# A nanobody against a PqqD family protein

The target is a PqqD family protein from unclassified Caldilineaceae.

Target sequence: MASKPKIHLATRVQQSPNPIATSPVDEDLMMFSQERNSYFALKGPARAIWERIAQPIVVEQLCEELTAEFDDVDIDECQRDVIAFLTELQDEGLIRLID

Starting nanobody, numbered sequentially along the chain: QVQLVESGGGSVQAGGSLRLSCAASGSVDEGAVLGWFRQAPGKEREGVAALARFFRSTYYANSVKGRFTVSLDNAKNTVYLQMNSLKPEDTALYYCAASDSFFGDAFDAEQYKYWGQGTQVTVSA

Structure prediction before any mutation:
Amino acid sequence: MASKPKIHLATRVQQSPNPIATSPVDEDLMMFSQERNSYFALKGPARAIWERIAQPIVVEQLCEELTAEFDDVDIDECQRDVIAFLTELQDEGLIRLID
Amino acid sequence: QVQLVESGGGSVQAGGSLRLSCAASGSVDEGAVLGWFRQAPGKEREGVAALARFFRSTYYANSVKGRFTVSLDNAKNTVYLQMNSLKPEDTALYYCAASDSFFGDAFDAEQYKYWGQGTQVTVSA
Repeated sequence: MASKPKIHLATRVQQSPNPIATSPVDEDLMMFSQERNSYFALKGPARAIWERIAQPIVVEQLCEELTAEFDDVDIDECQRDVIAFLTELQDEGLIRLID
Repeated sequence: QVQLVESGGGSVQAGGSLRLSCAASGSVDEGAVLGWFRQAPGKEREGVAALARFFRSTYYANSVKGRFTVSLDNAKNTVYLQMNSLKPEDTALYYCAASDSFFGDAFDAEQYKYWGQGTQVTVSA
């Protein structure tokens, strides 16, 4: 099996085209993980990331948009945390990298 | 690997306040969600508050919402639980916990891989 490519600032990402069950509950987005056979919640910035990657977007641009939405977020911290979050979404098969 | 050490527990009268601290060491990138749990004698361990390190999104059990505040000092790698307006039913052993995953119920203890040893909070009437 080939290892998954690492995500970095120049990477373009998008939600996987495979169907996934989601449901809004109050401020949260509930998602079903088939691998874990369980639900998990995306709150605040995590939900904002998920919604913004419905269309292809470069990670650096995604981070710029998030820092514009959240006034107290340092860009370097944002980039590190976004990359970590996207990497976990990749490990769960929830996103894909776009050439 | 993440190692967690709680402090700040003690005894207070109802209506009082305490601030718990949880110092984390080791690889901080493995602590994606930081949570506070508590266990009263004879009861199951329950989630109290959690903070997703990612943008510091916070989560609270209904029984503590408005009274407790979770926060993170990234420079010190320390998560805090500020507990105000304490009640006798808040008496419990309080644990700090860390998960390396953003997924799952923040109050499901099985989602957390790393646990502190606990600090006792006792609230007298």

None of these binders has been made or assayed, so every structure and every effect on binding is a prediction.

## The aromatic residues of CDR2 and CDR3

The first candidate is p.Phe54Tyr + p.Phe55Asp, in the binder's CDR2. The starting design has no reliable pose on the target, so neither phenylalanine has contacts we can assign. Of the two sequences, the starting one is the better predicted binder. The variant cannot be placed reliably either, which leaves no structural explanation and no way to separate the swaps.

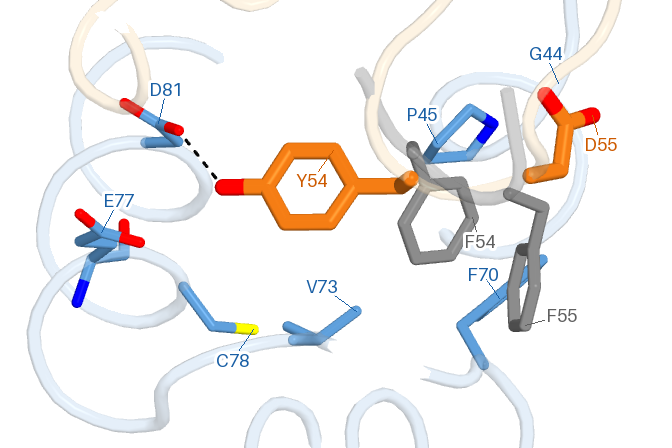
The p.Phe54Tyr + p.Phe55Asp site near target Pro45, Phe70, Val73 and Asp81, with the old binder laid onto the new pose, old side chains gray, new ones orange and target residues blue. Here and below, any dashes link polar atoms that lie close in one sampled model; some don't hold up in repeat predictions, and the text doesn't count them.

Next is p.Phe103Leu in CDR3, again at a residue with no assignable contacts. This variant is a stronger predicted binder than the starting design and becomes the parent sequence. A pose now emerges, with Leu103 against target Phe40, on a strand, and Glu88, on a helix. Leucine keeps the hydrophobic character and probably fits between them more easily than a rigid ring.

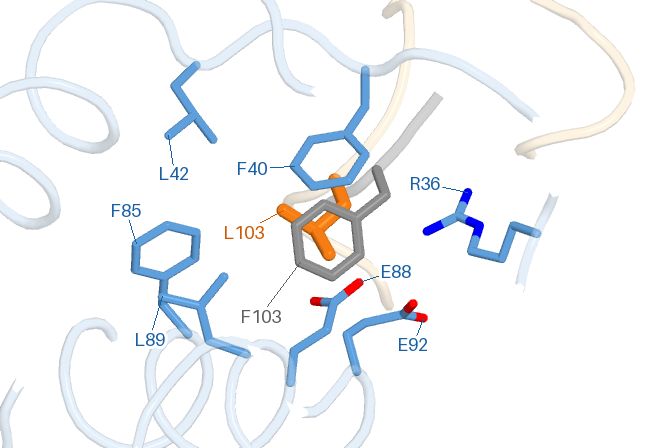
The p.Phe103Leu swap among target Phe40, Phe85, Glu88 and Leu89.

## CDR1

The swap p.Glu30Asp shortens an acidic CDR1 side chain that makes no consistent contact with the target. If you make it, predicted binding stays about where it is, and the parent sequence is kept. Asp30 finds no regular partner either.

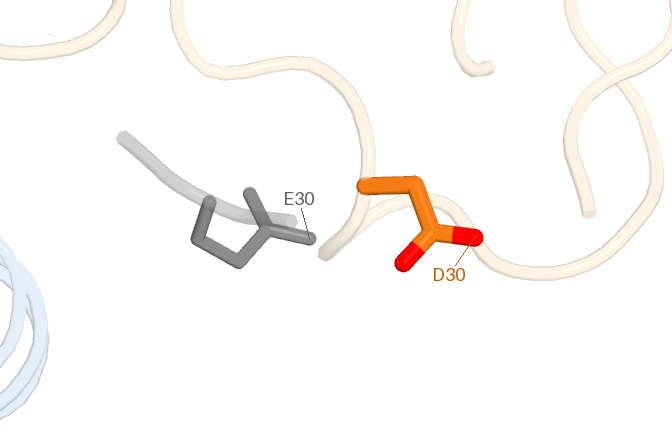
The p.Glu30Asp site, with the old binder laid onto the new pose and no target residue close enough to draw.

With p.Glu30Ser, the same unengaged glutamate loses its charge altogether. Computed affinity roughly matches that of the parent sequence, so Glu30 stays. Ser30 also has no lasting contact, and the position seems to lie outside the interface.

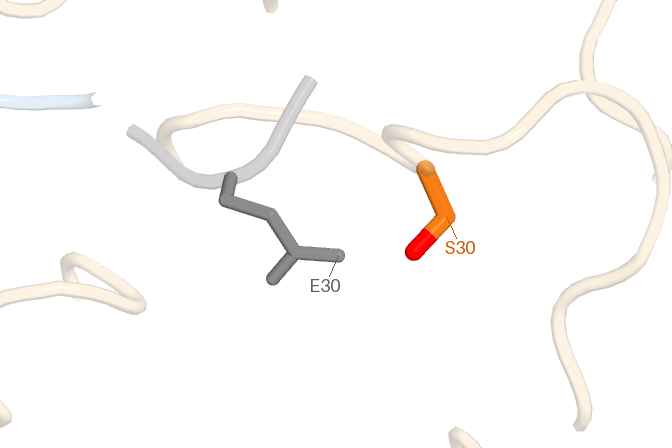
The p.Glu30Ser site, with the old binder laid onto the new pose and no target residue within drawing range.

## Around target Arg36, Lys43 and Glu77

The candidate p.Ser57Thr + p.Gly104Ile changes two loops. In CDR2, Ser57 only grazes target Pro45, while in CDR3, Gly104 brushes target Phe40 and Ala41. The pair makes the modelled binder far stickier, and both swaps enter the parent sequence. Thr57 now rests against target Lys43, and Ile104 against target Arg36. Those long basic side chains have hydrocarbon stems, which the added carbons may cover, though we cannot divide the credit between the swaps.

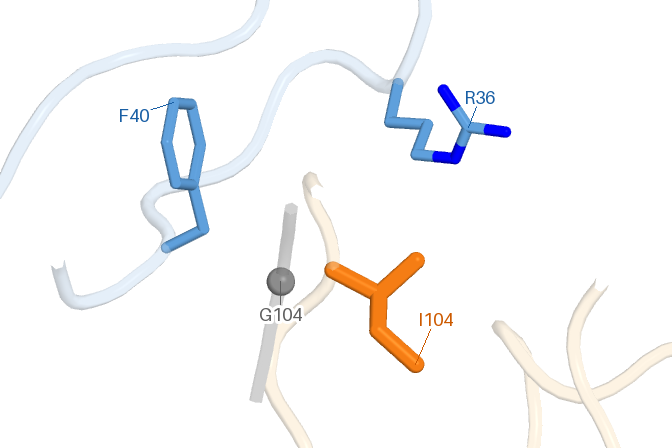
The p.Gly104Ile swap beside target Arg36 and Phe40.

In CDR2, p.Arg56Tyr replaces an arginine that forms a salt bridge with target Glu77. Neither the variant nor the parent sequence is clearly the better predicted binder, and Arg56 is retained. Tyr56 hardly reaches Glu77. The binder also loses the contact from Phe54 to target Val82 and the hydrogen bond from framework Asn74 to Glu77. The contacts do not explain why these losses cost so little.

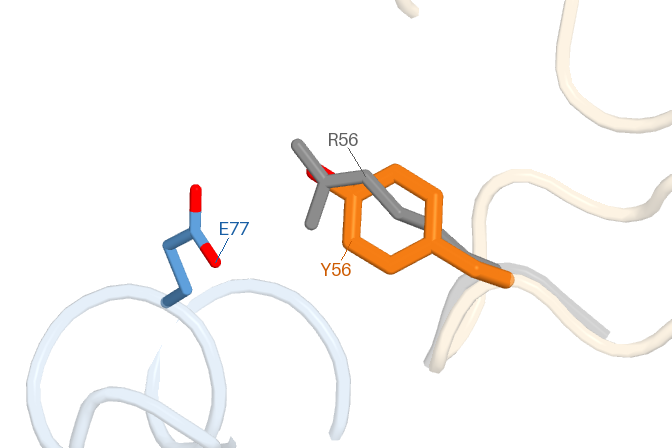
The p.Arg56Tyr swap next to target Glu77.

The swap p.Ile104Lys puts a positive charge where isoleucine lies against target Arg36. This variant is predicted to bind far more weakly than the parent sequence and is dropped. Lys104 only skims target Phe40, and the hydrogen bond from binder Ser101 to Arg36 disappears. Lost packing and repulsion from the arginine are both plausible causes.

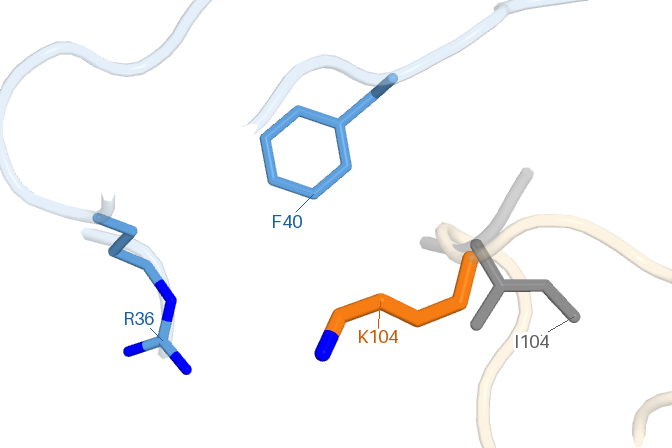
The p.Ile104Lys swap with target Arg36 and Phe40.

With p.Ile104Phe, the same residue on target Arg36 stays hydrophobic but becomes aromatic. Make this swap and predicted binding goes down, so Ile104 remains. Phe104 forms a main-chain hydrogen bond to the backbone of target Ala41, but the Arg36 packing is gone, as is the bond from binder Asn74 to target Glu77. Hydrophobicity alone seems insufficient, and the ring may shift how the binder sits.

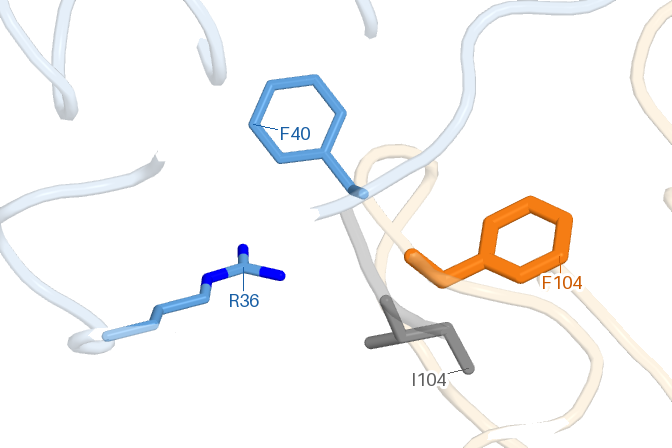
The p.Ile104Phe swap near target Arg36 and Phe40.

## The helical surface and the neighboring strand

The candidate p.Phe55Met concerns a CDR2 ring lodged among target Pro45, Leu66, Phe70, Val73 and Cys78. Modelled affinity is about level with the parent sequence, which keeps its phenylalanine. Met55 holds on to Pro45, Leu66 and Val73, gives up Phe70 and Cys78, and adds a hydrogen bond involving backbone with target Asp81. This largely nonpolar pocket apparently does not require an aromatic ring.

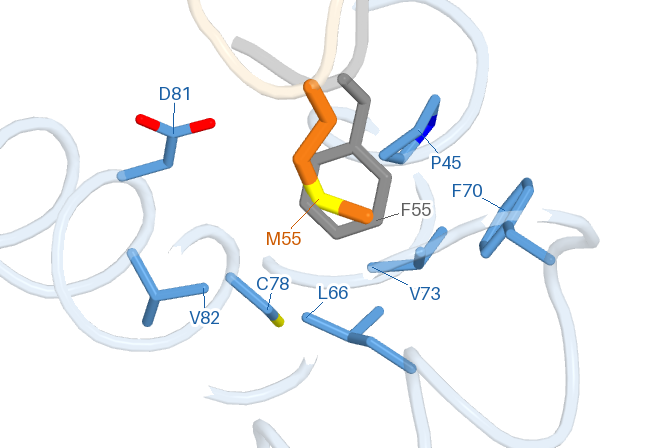
The p.Phe55Met swap among target Pro45, Leu66, Phe70, Val73, Cys78 and Asp81.

In CDR3, p.Asp100Asn + p.Ile104Glu alters an aspartate that just reaches target Glu88 and the isoleucine on target Arg36. Together they render the binder far less sticky in the prediction, and neither is kept. No dependable pose remains. One might expect glutamate to pair with Arg36, but nothing here supports that. Losing the isoleucine's nonpolar surface may matter more, although Asn100 could also be responsible.

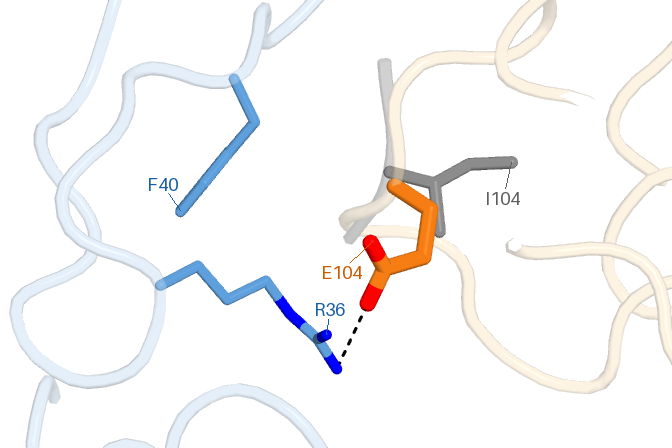
The p.Ile104Glu swap beside target Arg36 and Phe40.

The swap p.Leu103Arg changes a CDR3 residue that by now contacts target Phe40, Phe85, Glu88, Leu89 and Glu92. Of the two, the parent sequence is by far the better predicted binder, and it stands. The variant has no trustworthy pose. Despite the two glutamates, the site probably behaves as a hydrophobic pocket, where burying a charge among Phe40, Phe85 and Leu89 would be costly.

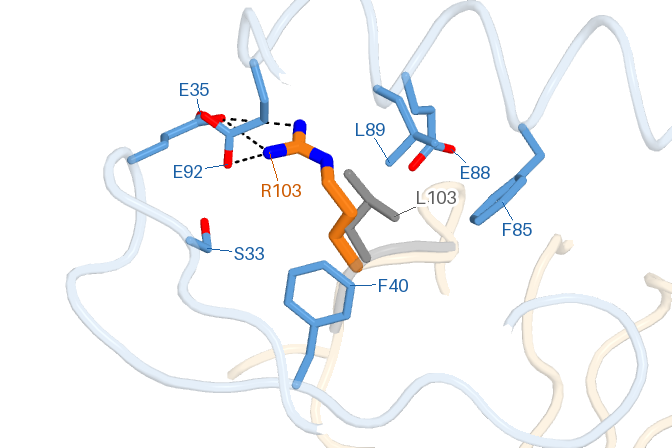
The p.Leu103Arg swap among target Phe40, Phe85, Glu88, Leu89 and Glu92.

Back in CDR2, p.Phe54Leu replaces a ring touching target Pro45, Ala46, Ile49, Asp81, Val82 and Phe85, all in helices. The variant is a stronger predicted binder and takes over as the parent sequence. Leu54 keeps all of those contacts except Pro45. Since it gains no new partner, the likely advantage is an easier fit for the smaller side chain between the helices.

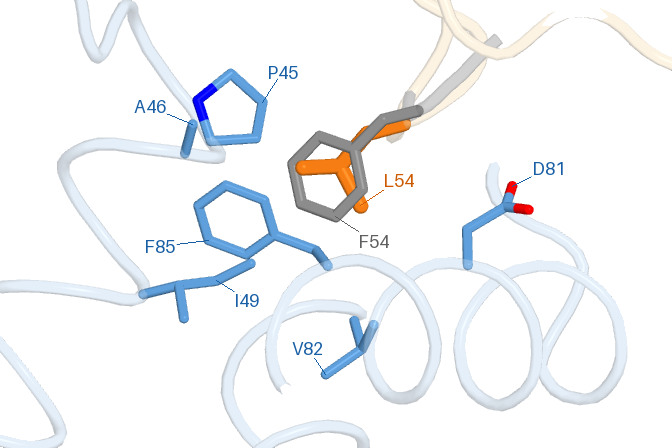
The p.Phe54Leu swap among target Pro45, Ala46, Ile49, Asp81, Val82 and Phe85.

The candidate p.Phe55Trp + p.Ile104Phe enlarges both the ring in the target's Pro45 and Leu66 pocket and the residue on target Arg36. If you make both swaps, computed binding falls steeply, so the parent sequence is unchanged. Trp55 reaches the same residues as Phe55, but neighboring Leu54 loses target Val82 and Phe85. Phe104 only brushes target Phe40 and Ala41, and binder Ser101 loses its bond to Arg36. Tryptophan may crowd Leu54, but Phe104 was already unfavorable alone, so the share due to Trp55 is uncertain.

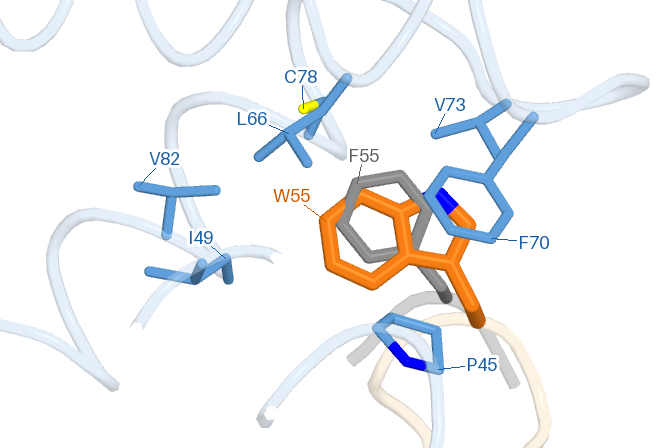
The p.Phe55Trp swap among target Pro45, Ile49, Leu66, Phe70, Val73 and Cys78.

With p.Leu54Trp + p.Phe55Ile, bulk moves from one CDR2 position to its neighbor. In the parent sequence, Leu54 lies against target Ala46, Ile49, Asp81, Val82 and Phe85, and Phe55 fills the adjoining pocket. Predicted affinity is greatly decreased, and the pair is discarded. Trp54 leaves Ala46 and Phe85 and reaches target Leu66 and Cys78, former partners of Phe55. Ile55 touches only Pro45, and binder Arg56 loses its salt bridge to target Glu77. The tryptophan seems to intrude on its neighbor's pocket, though either swap could drive the loss.

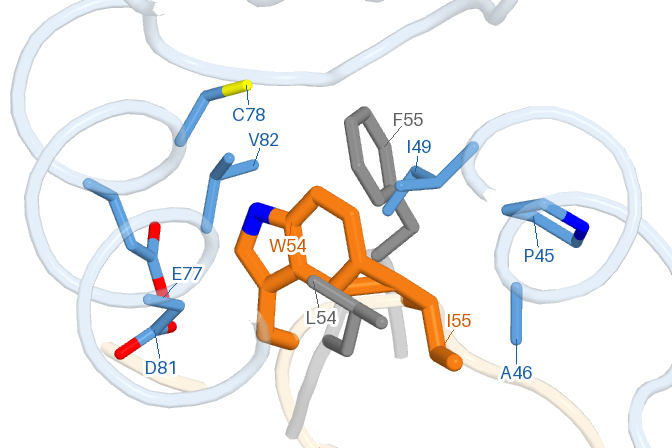
The p.Leu54Trp + p.Phe55Ile swaps near target Pro45, Ile49, Cys78, Asp81 and Val82.

The candidate p.Phe55Trp + p.Ile104Asp again changes the ring in the Pro45 and Leu66 pocket, while offering target Arg36 a short acid in place of isoleucine. The combination leaves the modelled binder much less sticky and is not carried forward. It cannot be placed with confidence, so contacts offer no explanation. The result is consistent with position 104 preferring an uncharged side chain, but Trp55 may contribute too.

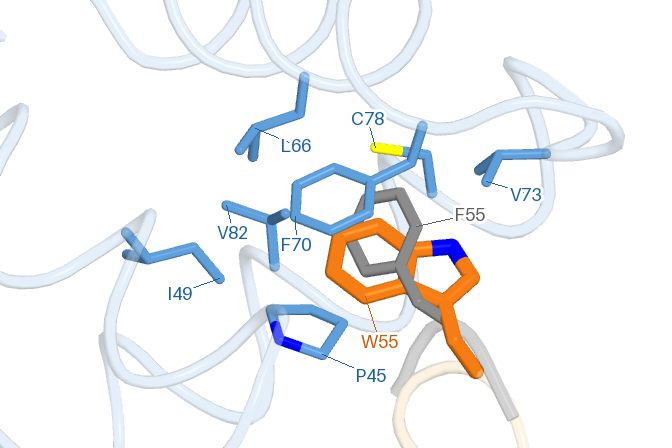
The p.Phe55Trp swap with target Pro45, Leu66, Phe70, Val73 and Val82.

The swap p.Phe55Met returns, now with leucine at binder position 54. The outgoing ring still touches target Pro45, Leu66, Phe70, Val73 and Cys78. Of the two sequences, the variant is the better predicted binder, and it is adopted. This time Met55 keeps all of the ring's partners. Binder Thr57 also gains a contact with target Ala46, and binder Tyr59 packs against target Ala41 and hydrogen-bonds to its backbone. The same swap was neutral beside Phe54, so the flexible methionine probably lets the loop settle more closely only once its neighbor is smaller.

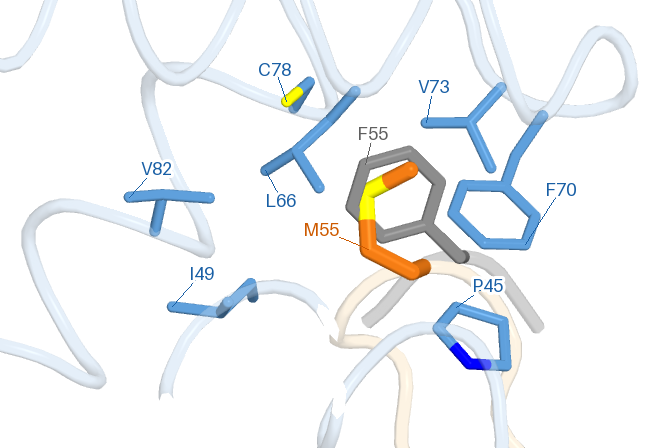
The p.Phe55Met swap among target Pro45, Ile49, Leu66, Phe70, Val73 and Cys78.

## What the target wants

That last candidate is the best overall, with a confidently modelled interface and far better predicted binding than the start. It carries p.Phe54Leu + p.Phe55Met + p.Ser57Thr + p.Phe103Leu + p.Gly104Ile.

Final sequence: QVQLVESGGGSVQAGGSLRLSCAASGSVDEGAVLGWFRQAPGKEREGVAALARLMRTTYYANSVKGRFTVSLDNAKNTVYLQMNSLKPEDTALYYCAASDSFLIDAFDAEQYKYWGQGTQVTVSA

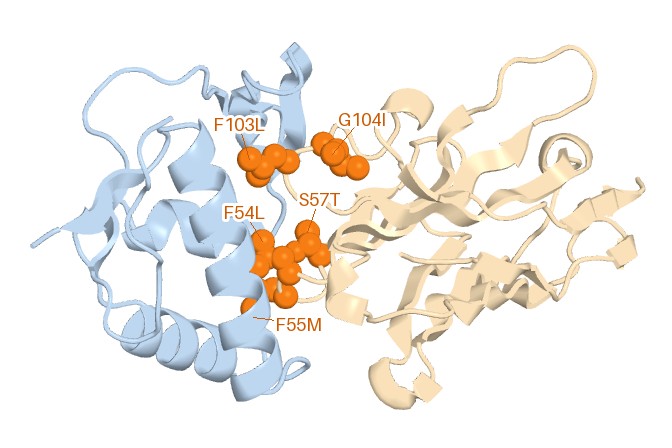
The whole final complex, with the target pale blue, the binder pale orange and the side chains that differ from the start as orange spheres.

The predictions favor medium-sized, nonaromatic hydrophobic side chains at the main anchor points. In CDR2, that means Leu54 against target Ile49, Val82 and Phe85, paired with Met55 in the pocket of Pro45, Leu66, Phe70, Val73 and Cys78. In CDR3, it means Leu103 among target Phe40, Phe85 and Leu89, and Ile104 on Arg36. Thr57, against target Lys43 and Ala46, belongs to the favored set but was never varied alone.

Other contacts surround these anchors. Binder Arg53 forms a salt bridge with target Asp81 despite lying near Arg80, and binder Phe102 packs against target Ala84 and Phe85. Hydrogen bonds run from binder Tyr59 to target Ala41, Asn74 to Glu77, Ser101 to Arg36 and Glu88, and Gln111 to Ser38. None of these binder residues was varied. The salt bridge from Arg56 to target Glu77 appears dispensable, and binder position 30 makes little difference.

The predictions argue against arginine at binder position 103 and against lysine or phenylalanine at 104. Acids at 104 and tryptophan at 54 or 55 also look unpromising, though they appear only alongside other swaps. Although the target offers charged residues beside the CDR3 anchors, the models favor a well-fitting nonpolar side chain there over an opposite charge.